We start with a 120-residue nanobody, modelled against a putative transcriptional regulator from Spirochaetia.

Here is the target, possibly a single domain of that protein: MRSLKNHLDNKLKSKSFKEKFEEEKELVNISIELQSLREKKGLSQSDLAKKAHVTQQQLSKIENGINCNLSTFLKVCHALDLEISIKNRKLSA

And here is the starting nanobody: QVQLVESGGGVVQPGRSLRLSCAASGLTFSISDMGWYRQAPGKQRELVASINAADGSTNYADSVKGRFTISRDNSKNTMYLQMNSLKPEDTAVYYCAKIKDFRFIQIRYWGQGTQVTVSS

Predicted complex (target, then binder):
């Protein structure tokens, strides 16, 4: 009885930890892509923030892989001339 | 620096063929998913064909299946679209794109586009 509960708790903690880790990894990967593109376009953080109509602090959060609101993310992407789509997994696979 | 440059567009009669090329620079081309999109006047940009970097598998819009063929030459960092049996409905600006997949979203980098006009 105790052994089964401990087994289930360990699976839940491990699965929850793995999912959070994968989410953070994806945020970092997206942030690297956006920062790289900004730098290749010759824009400072201040320049891009002005162009996107966001604060430099908001842009810094995005580029450091920190969670942000969707509106801020989309404004930054638009200012970088990027197109974002939500994946339909059947079309992406 | 990432640059995608399309070429091979033009004006042709229905039933004829064109071959579009997309020269890529500043990409790790051999490991990048790539695609061709088109935008007709007053319409949204739509996927025409894509090619997977890992296994070379392809995907086509239903409207072009059997007529268009996407291919890539990694030694030349160039993607191609062979367009056979062209129809007036194929008239559009054709864009090549690098496709970057993330867990929930897809980000696309665009070329400048090349005009294809099919008219009698």
């Amino acid at each position: 009885m105790r052994s089964l509960k401990n087994h289930l708790d360990n699976k839940l903690k491990s699965k929850s930890f793995k999912e959070k880790f994968e989410e953070e990894k994806e945020l970092v990967n997206i942030s690297i892509e956006l920062q790289s593109l900004r730098e290749k376009k010759g824009l400072s953080q201040s320049d891009l923030a002005k162009k996107a109509h966001v604060t430099q602090q908001q842009l810094s959060k995005i580029e450091n892989g920190i969670n942000c609101n969707l509106s801020t993310f989309l404004k930054v992407c638009h200012a970088l001339d990027l197109e974002i789509s939500i994946k339909n997994r059947k079309l992406s696979a | 620096q990432v640059q995608l440059v399309e070429s091979g567009g033009g004006v042709v009669q229905p039933g004829r063929s064109l071959r579009l090329s997309c020269a890529a620079s500043g990409l790790t081309f051999s490991i990048s998913d790539m695609g061709w999109y088109r935008q007709a006047p007053g319409k949204q940009r739509e996927l025409v064909a894509s090619i997977n970097a890992a296994d070379g598998s392809t995907n086509y819009a239903d409207s072009v299946k059997g007529r268009f063929t996407i291919s890539r030459d990694n030694s030349k960092n160039t993607m191609y679209l062979q367009m056979n049996s062209l129809k007036p409905e194929d008239t559009a600006v054709y864009y090549c794109a690098k496709i970057k997949d993330f867990r929930f979203i897809q980000i696309r980098y665009w070329g400048q586009g090349t005009q294809v006009t099919v008219s009698s």

Numbering runs sequentially along each chain, not by an antibody scheme. The nanobody sits on the target mainly through its third binding loop, CDR3. The backbone of binder residues 104, 106 and 108 pairs with target Lys87, Ser85 and Glu83, like an added strand in a sheet. The binder's Phe102, Ile105, Ile107 and Tyr109 cover a partly hydrophobic surface formed by that target strand and a neighbouring helix.

All structures here are computed, and changes in binding are judged by how a prediction model rates the interface, not by experiment. Each trial alters the best design so far, which we call the parent sequence, and mutations are always in the binder.

The first trial, Arg103Pro with Gln106Tyr, scores below the parent sequence. Arg103 normally forms a salt bridge with target Glu19 and a backbone hydrogen bond to Glu26, while Gln106 pairs with target Ser85. Proline has neither a charge nor a backbone NH, which may be the problem, but the variant cannot be placed reliably.

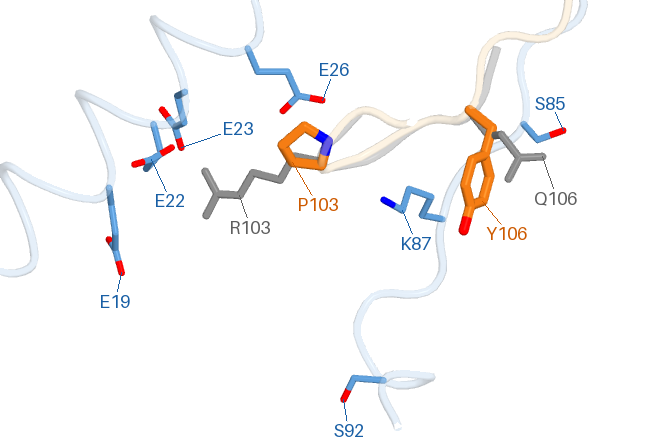
Arg103Pro and Gln106Tyr, old side chains in gray and new in orange, with target Glu19, Glu26 and Ser85 in blue. In every panel, a dashed line is a polar contact in that particular model; the text follows the consensus of the predictions, so the two can differ.

Phe102Ile with Ile107Val is predicted to diminish binding. Phe102 lies across Glu26, Asn29, Ile30 and Glu33 of the target helix, and Ile107 rests against target Leu82 and Ile84. The new pose is uncertain, but both replacements are smaller and plausibly leave this surface underfilled.

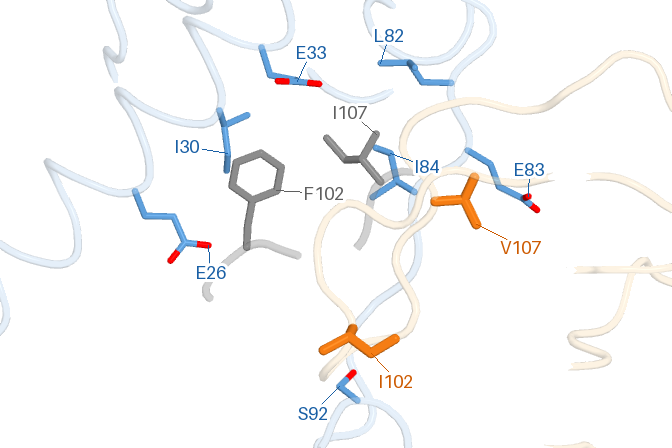
Phe102Ile and Ile107Val, overlaid on the parent's pose, with target Ile30, Leu82 and Ile84.

Next, Asp101Trp with Tyr109Lys ranks lower. This gives up Asp101's salt bridge to target Lys87, along with a ring that covers target Leu37 and Leu82 and hydrogen-bonds to Glu33. A charge may sit poorly among those leucines, though we have no dependable structure to check.

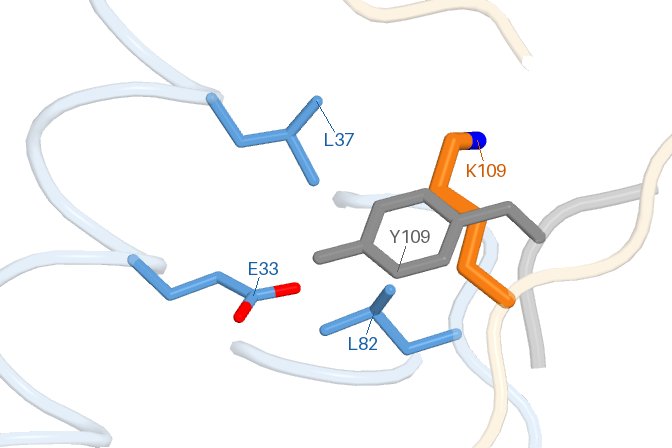
Tyr109Lys with target Glu33, Leu37 and Leu82.

Lys100Asp with Tyr109His also scores below the parent sequence. Lys100 leans on target Glu33, so aspartate could bring like charges together, while histidine offers the target's leucines less hydrophobic surface than tyrosine. The model settles on no clear arrangement.

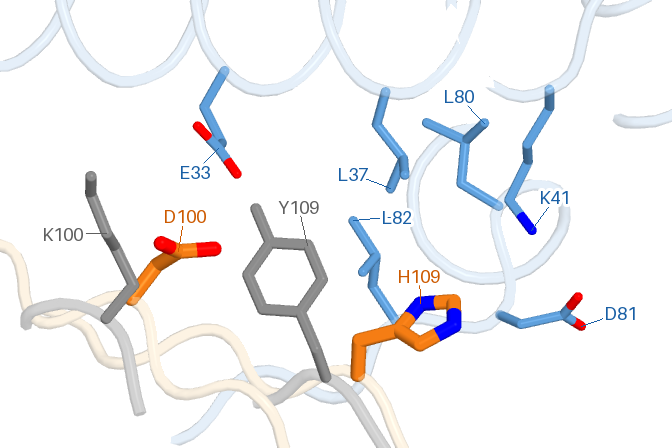
Tyr109His and Lys100Asp with target Glu33, Leu37 and Leu82.

With Phe104Tyr and Arg108Asp, the design ranks lower. Phe104 engages the target through its backbone, whereas Arg108 also makes a salt bridge to target Glu83. Reversing that charge is the more obvious suspect, although the variant's placement is unresolved.

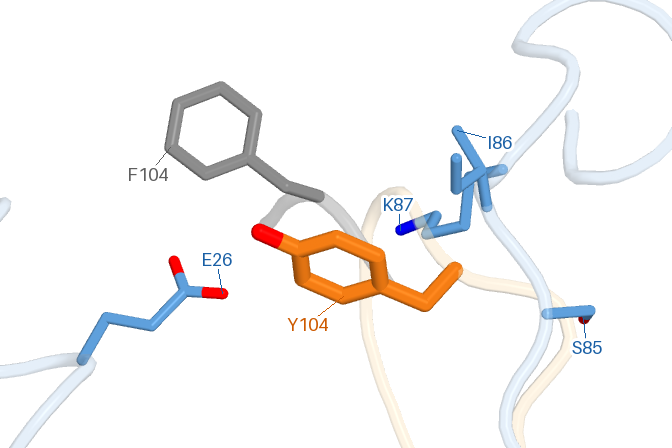
Phe104Tyr, overlaid on the parent's pose, with target Glu26 and Lys87.

Phe104His with Tyr109Ala is predicted to boost binding. His104 keeps the backbone bonds to target Glu26 and Lys87, and its polar ring now rests on Glu26 and hydrogen-bonds to it. Ala109 only grazes target Leu82, and the binder's Val2 leaves target Lys40. The histidine's gain probably outweighs these losses, though neither mutation is tested alone. Both carry forward.

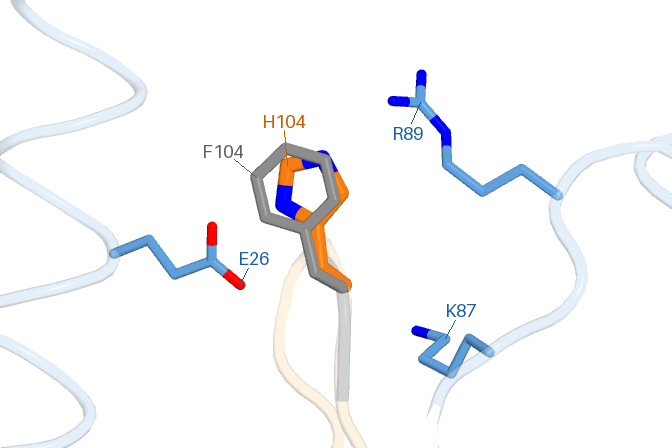
Phe104His with target Glu26, Lys87 and Arg89.

Against this new parent sequence, Lys100Arg with Phe102Tyr ranks lower. Both original residues touch target Glu33, and both replacements are larger. Crowding against the helix is one reading, but there is no trustworthy pose to confirm it.

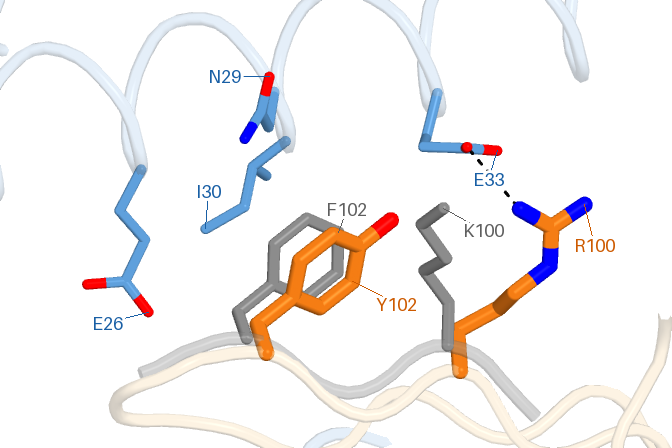
Phe102Tyr and Lys100Arg with target Glu26, Asn29, Ile30 and Glu33.

Thr28Trp with Phe102Glu scores far below the parent sequence. Thr28, in the binder's CDR1 loop, merely brushes target Lys40. Glutamate at 102 removes the ring from target Ile30 and would put a negative charge between Glu26 and Glu33. That looks like the larger cost, although the modelled complex is unreliable.

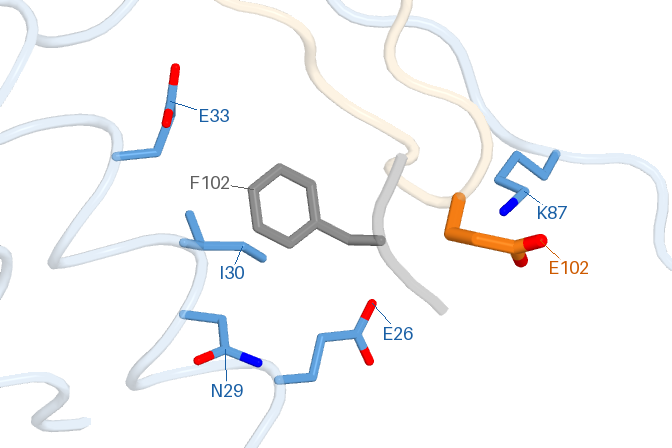
Phe102Glu, overlaid on the parent's pose, with target Glu26, Ile30 and Glu33.

His104Phe with Ile105Leu is predicted to diminish binding. Phenylalanine cannot make the histidine's side-chain hydrogen bond to target Glu26, and leucine reshapes the residue lying against target Ile30 and Ile84. Either could matter, and the new contacts cannot be read with confidence.

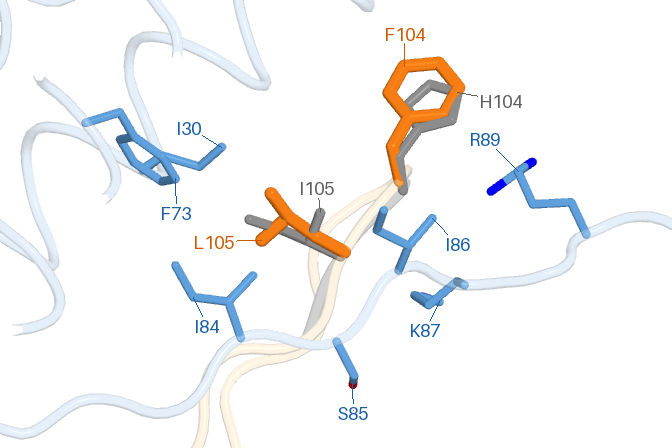
His104Phe and Ile105Leu with target Ile30, Phe73, Ile84 and Lys87.

Now take Thr28His with Asp101Glu, which ranks far lower. Thr28 has only its glancing contact with target Lys40, and glutamate keeps the charge that Asp101 presents to target Lys87. No firm pose emerges, and the old contacts do not explain so large a drop.

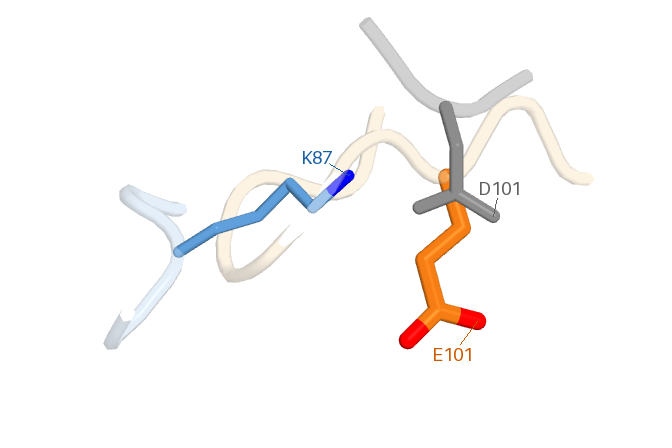
Asp101Glu, overlaid on the parent's pose, with target Lys87.

Lys100Ser with Ile107Leu scores far above the parent sequence. The small serine stays against target Glu33 and adds a hydrogen bond that lysine was not making. Position 107 shifts its contact from target Leu82 to Ile84. Nearby, Ile105 reaches target Phe73 and Gln106 settles against target Lys87.

Asp101 loses its salt bridge to target Lys87, and Arg108 its hydrogen bond to target Ser85, but a closer overall fit seems to more than compensate. We keep both mutations.

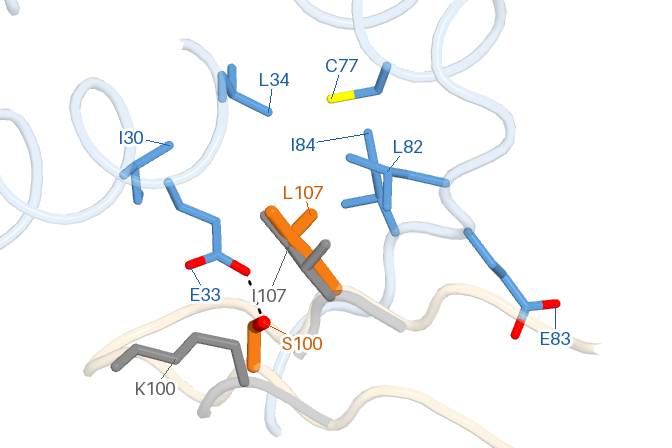
Ile107Leu and Lys100Ser with target Glu33, Leu82 and Ile84.

Arg103Gln with Gln106Thr is predicted to diminish binding sharply. Arg103 lies along an acidic stretch of the target, bridging to Glu19 and touching Glu22 and Glu26, so a neutral glutamine presumably suits it less. Threonine may also be too short to reach target Lys87 as Gln106 does. The variant's own geometry is uncertain.

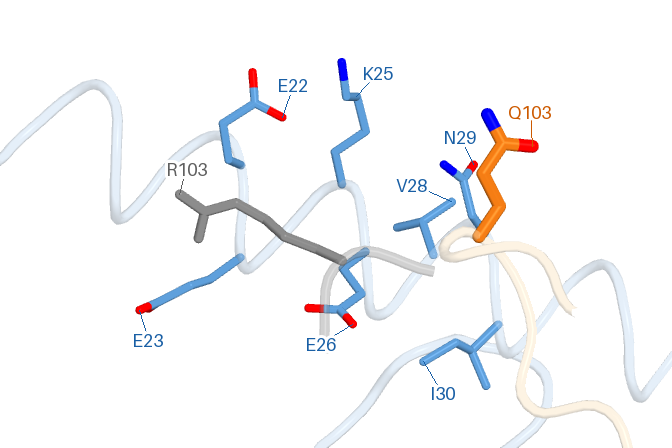
Arg103Gln, overlaid on the parent's pose, with target Glu22, Glu23 and Glu26.

With Gln106Arg and Ala109Tyr, the design ranks far higher. Arg106 retains the backbone pairing with target Ser85, though not the contact with Lys87. Tyrosine, back at 109, spreads over target Leu37, Lys41, Asp81 and Leu82, and now hydrogen-bonds to Lys41.

Around it, the binder's Val2 returns to target Lys40, Leu107 picks up target Leu82, and Arg108 forms its salt bridge with target Glu83. The contacts suggest that filling the space left by alanine helps, but arginine's charge could contribute too. Both mutations join the parent sequence.

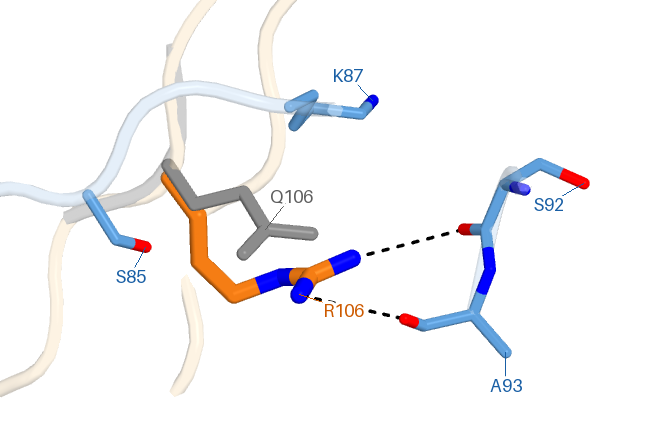
Gln106Arg with target Ser85, Lys87, Ser92 and Ala93.

Leu107Val with Arg108Tyr scores far below this parent sequence. Valine has less reach toward target Leu82 and Ile84, and tyrosine cannot replace the salt bridge to target Glu83. Both could loosen the hold on the strand, though the model offers no convincing placement.

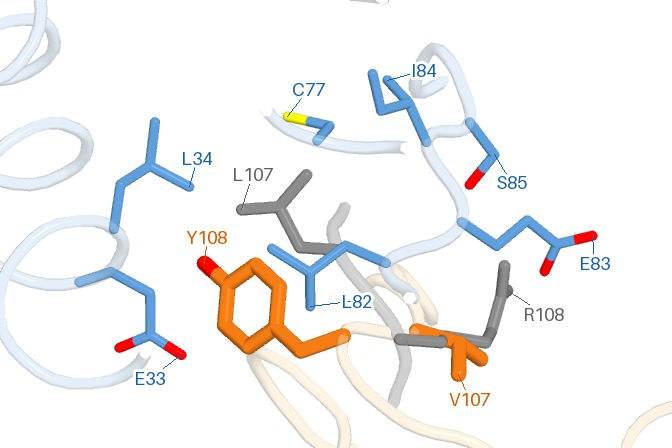
Arg108Tyr and Leu107Val, overlaid on the parent's pose, with target Leu82, Glu83 and Ile84.

Arg106Tyr with Arg108Phe likewise ranks far lower. Aromatic residues could in principle keep the backbone pairing with target Ser85 and Glu83, but phenylalanine cannot supply Arg108's polar side-chain bonds. With the pose in doubt, the loss of positive charge is our likeliest explanation.

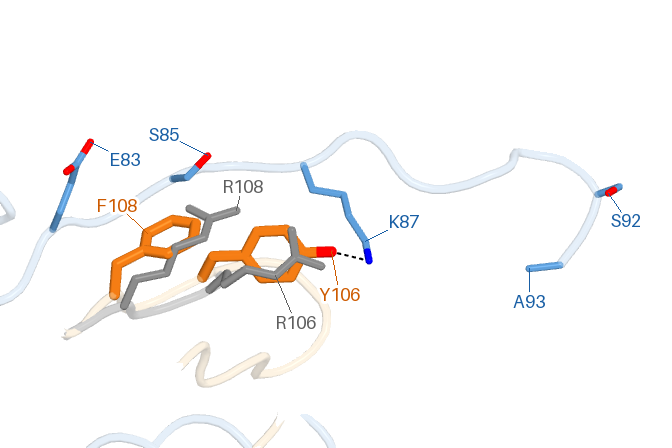
Arg106Tyr and Arg108Phe with target Glu83, Ser85 and Lys87.

Phe102Tyr with His104Asp is predicted to diminish binding greatly. Here the nanobody shifts position: Tyr102 only skims target Glu23 and Leu27, Asp104 finds no lasting partner, and Arg103 no longer rests on target Glu26. Aspartate may be repelled by the very glutamate that histidine bonded to, and tyrosine's added hydroxyl may fit poorly against the helix.

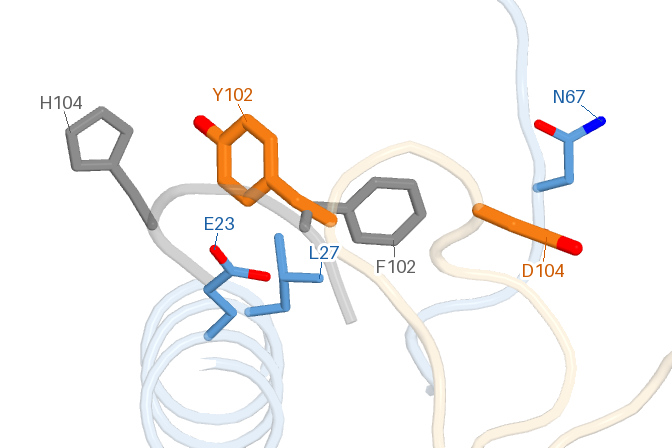
Phe102Tyr and His104Asp, with the parent binder overlaid on the new pose, and target Glu23, Leu27 and Asn67.

Ser100Tyr with Phe102Leu scores far below the parent sequence. Tyr100 touches target Glu33 and Leu82 but lacks serine's hydrogen bond. Leu102 keeps its backbone bond to target Lys87, yet on the helix it reaches only Ile30. The binder's Lys98 loses a salt bridge to target Glu33, and Ile105 leaves target Ile30. Asp101 regains its bridge to target Lys87, apparently too little to compensate.

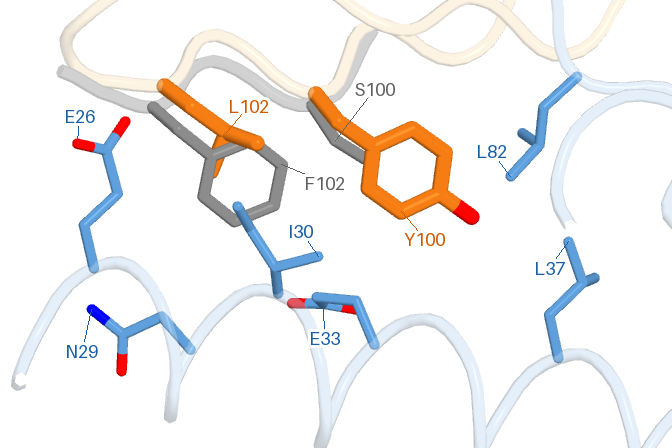
Phe102Leu and Ser100Tyr with target Ile30, Glu33 and Leu82.

Thr28Trp with Tyr109Ile ranks far lower. In the parent sequence, Thr28 now hydrogen-bonds to target Lys40, whereas tryptophan simply lies against it. Ile109 still meets target Leu37 and Leu82 but loses Asp81 and the hydrogen bond to Lys41. Hydrophobic contact alone seems a poor substitute at this polar edge.

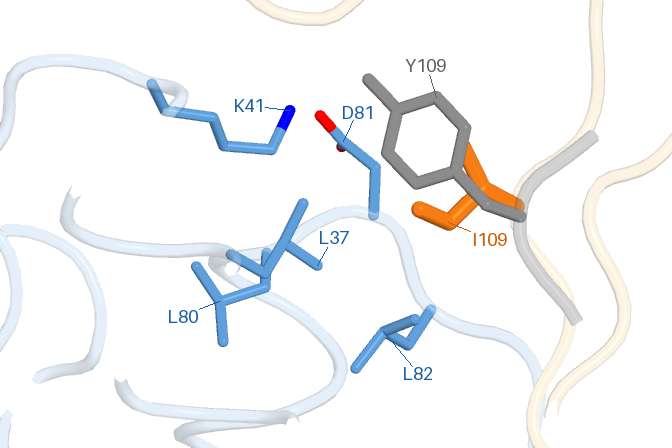
Tyr109Ile with target Leu37, Lys41, Asp81 and Leu82.

Arg103Pro with Ile105Leu is predicted to diminish binding substantially. Proline would remove Arg103's positive charge beside target Glu22 and its backbone bond to Glu26, while leucine may fit target Ile30 and Phe73 less well than isoleucine. Without a reliable pose, both remain inferences.

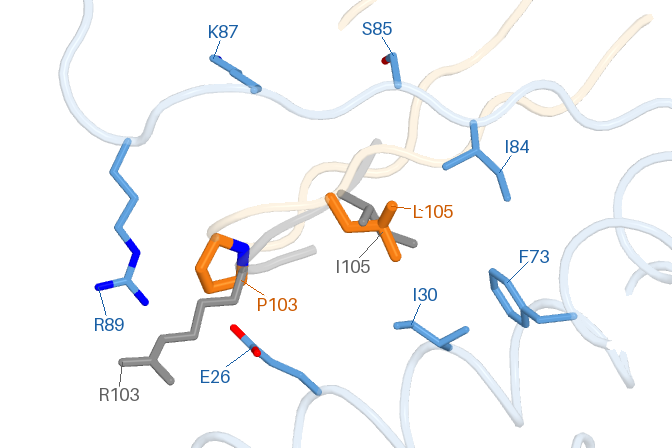
Ile105Leu and Arg103Pro with target Glu26, Ile30 and Phe73.

The best design of the series is therefore the one from the Gln106Arg and Ala109Tyr trial. It ranks far higher than the start, its interface is predicted with confidence, and its net mutations are Lys100Ser, Phe104His, Gln106Arg and Ile107Leu.

Here is its sequence: QVQLVESGGGVVQPGRSLRLSCAASGLTFSISDMGWYRQAPGKQRELVASINAADGSTNYADSVKGRFTISRDNSKNTMYLQMNSLKPEDTAVYYCAKISDFRHIRLRYWGQGTQVTVSS

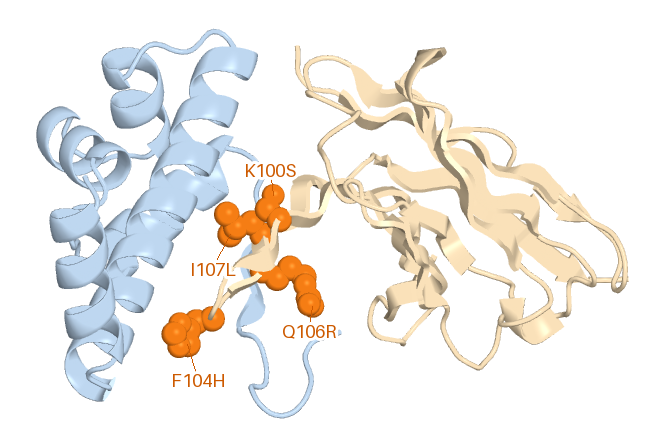
The final complex, with the target in pale blue, the binder in pale orange and the side chains that differ from the start as orange spheres.

So what does this target want? Remembering that the mutations come in pairs, the predictions favor a CDR3 that pairs its backbone with the target strand and covers the adjoining surface with well-fitted hydrophobic side chains: phenylalanine at 102, isoleucine at 105 and leucine at 107. Tyrosine at 109 extends that cover and bonds to target Lys41.

Around this core, they favor polar partners for the target's glutamates: a small serine at 100 for Glu33, histidine at 104 for Glu26, arginine at 103 along the acidic helix and arginine at 108 for Glu83. Position 106 contributes through its backbone and accommodates arginine, while Asp101 and Thr28 are best left alone. The predictions argue against acids at 100, 102, 104 or 108, proline at 103, bulky residues at 100 and aromatics at 108. Even conservative swaps, such as tyrosine at 102, leucine at 105 or valine at 107, appear only in designs that rank lower.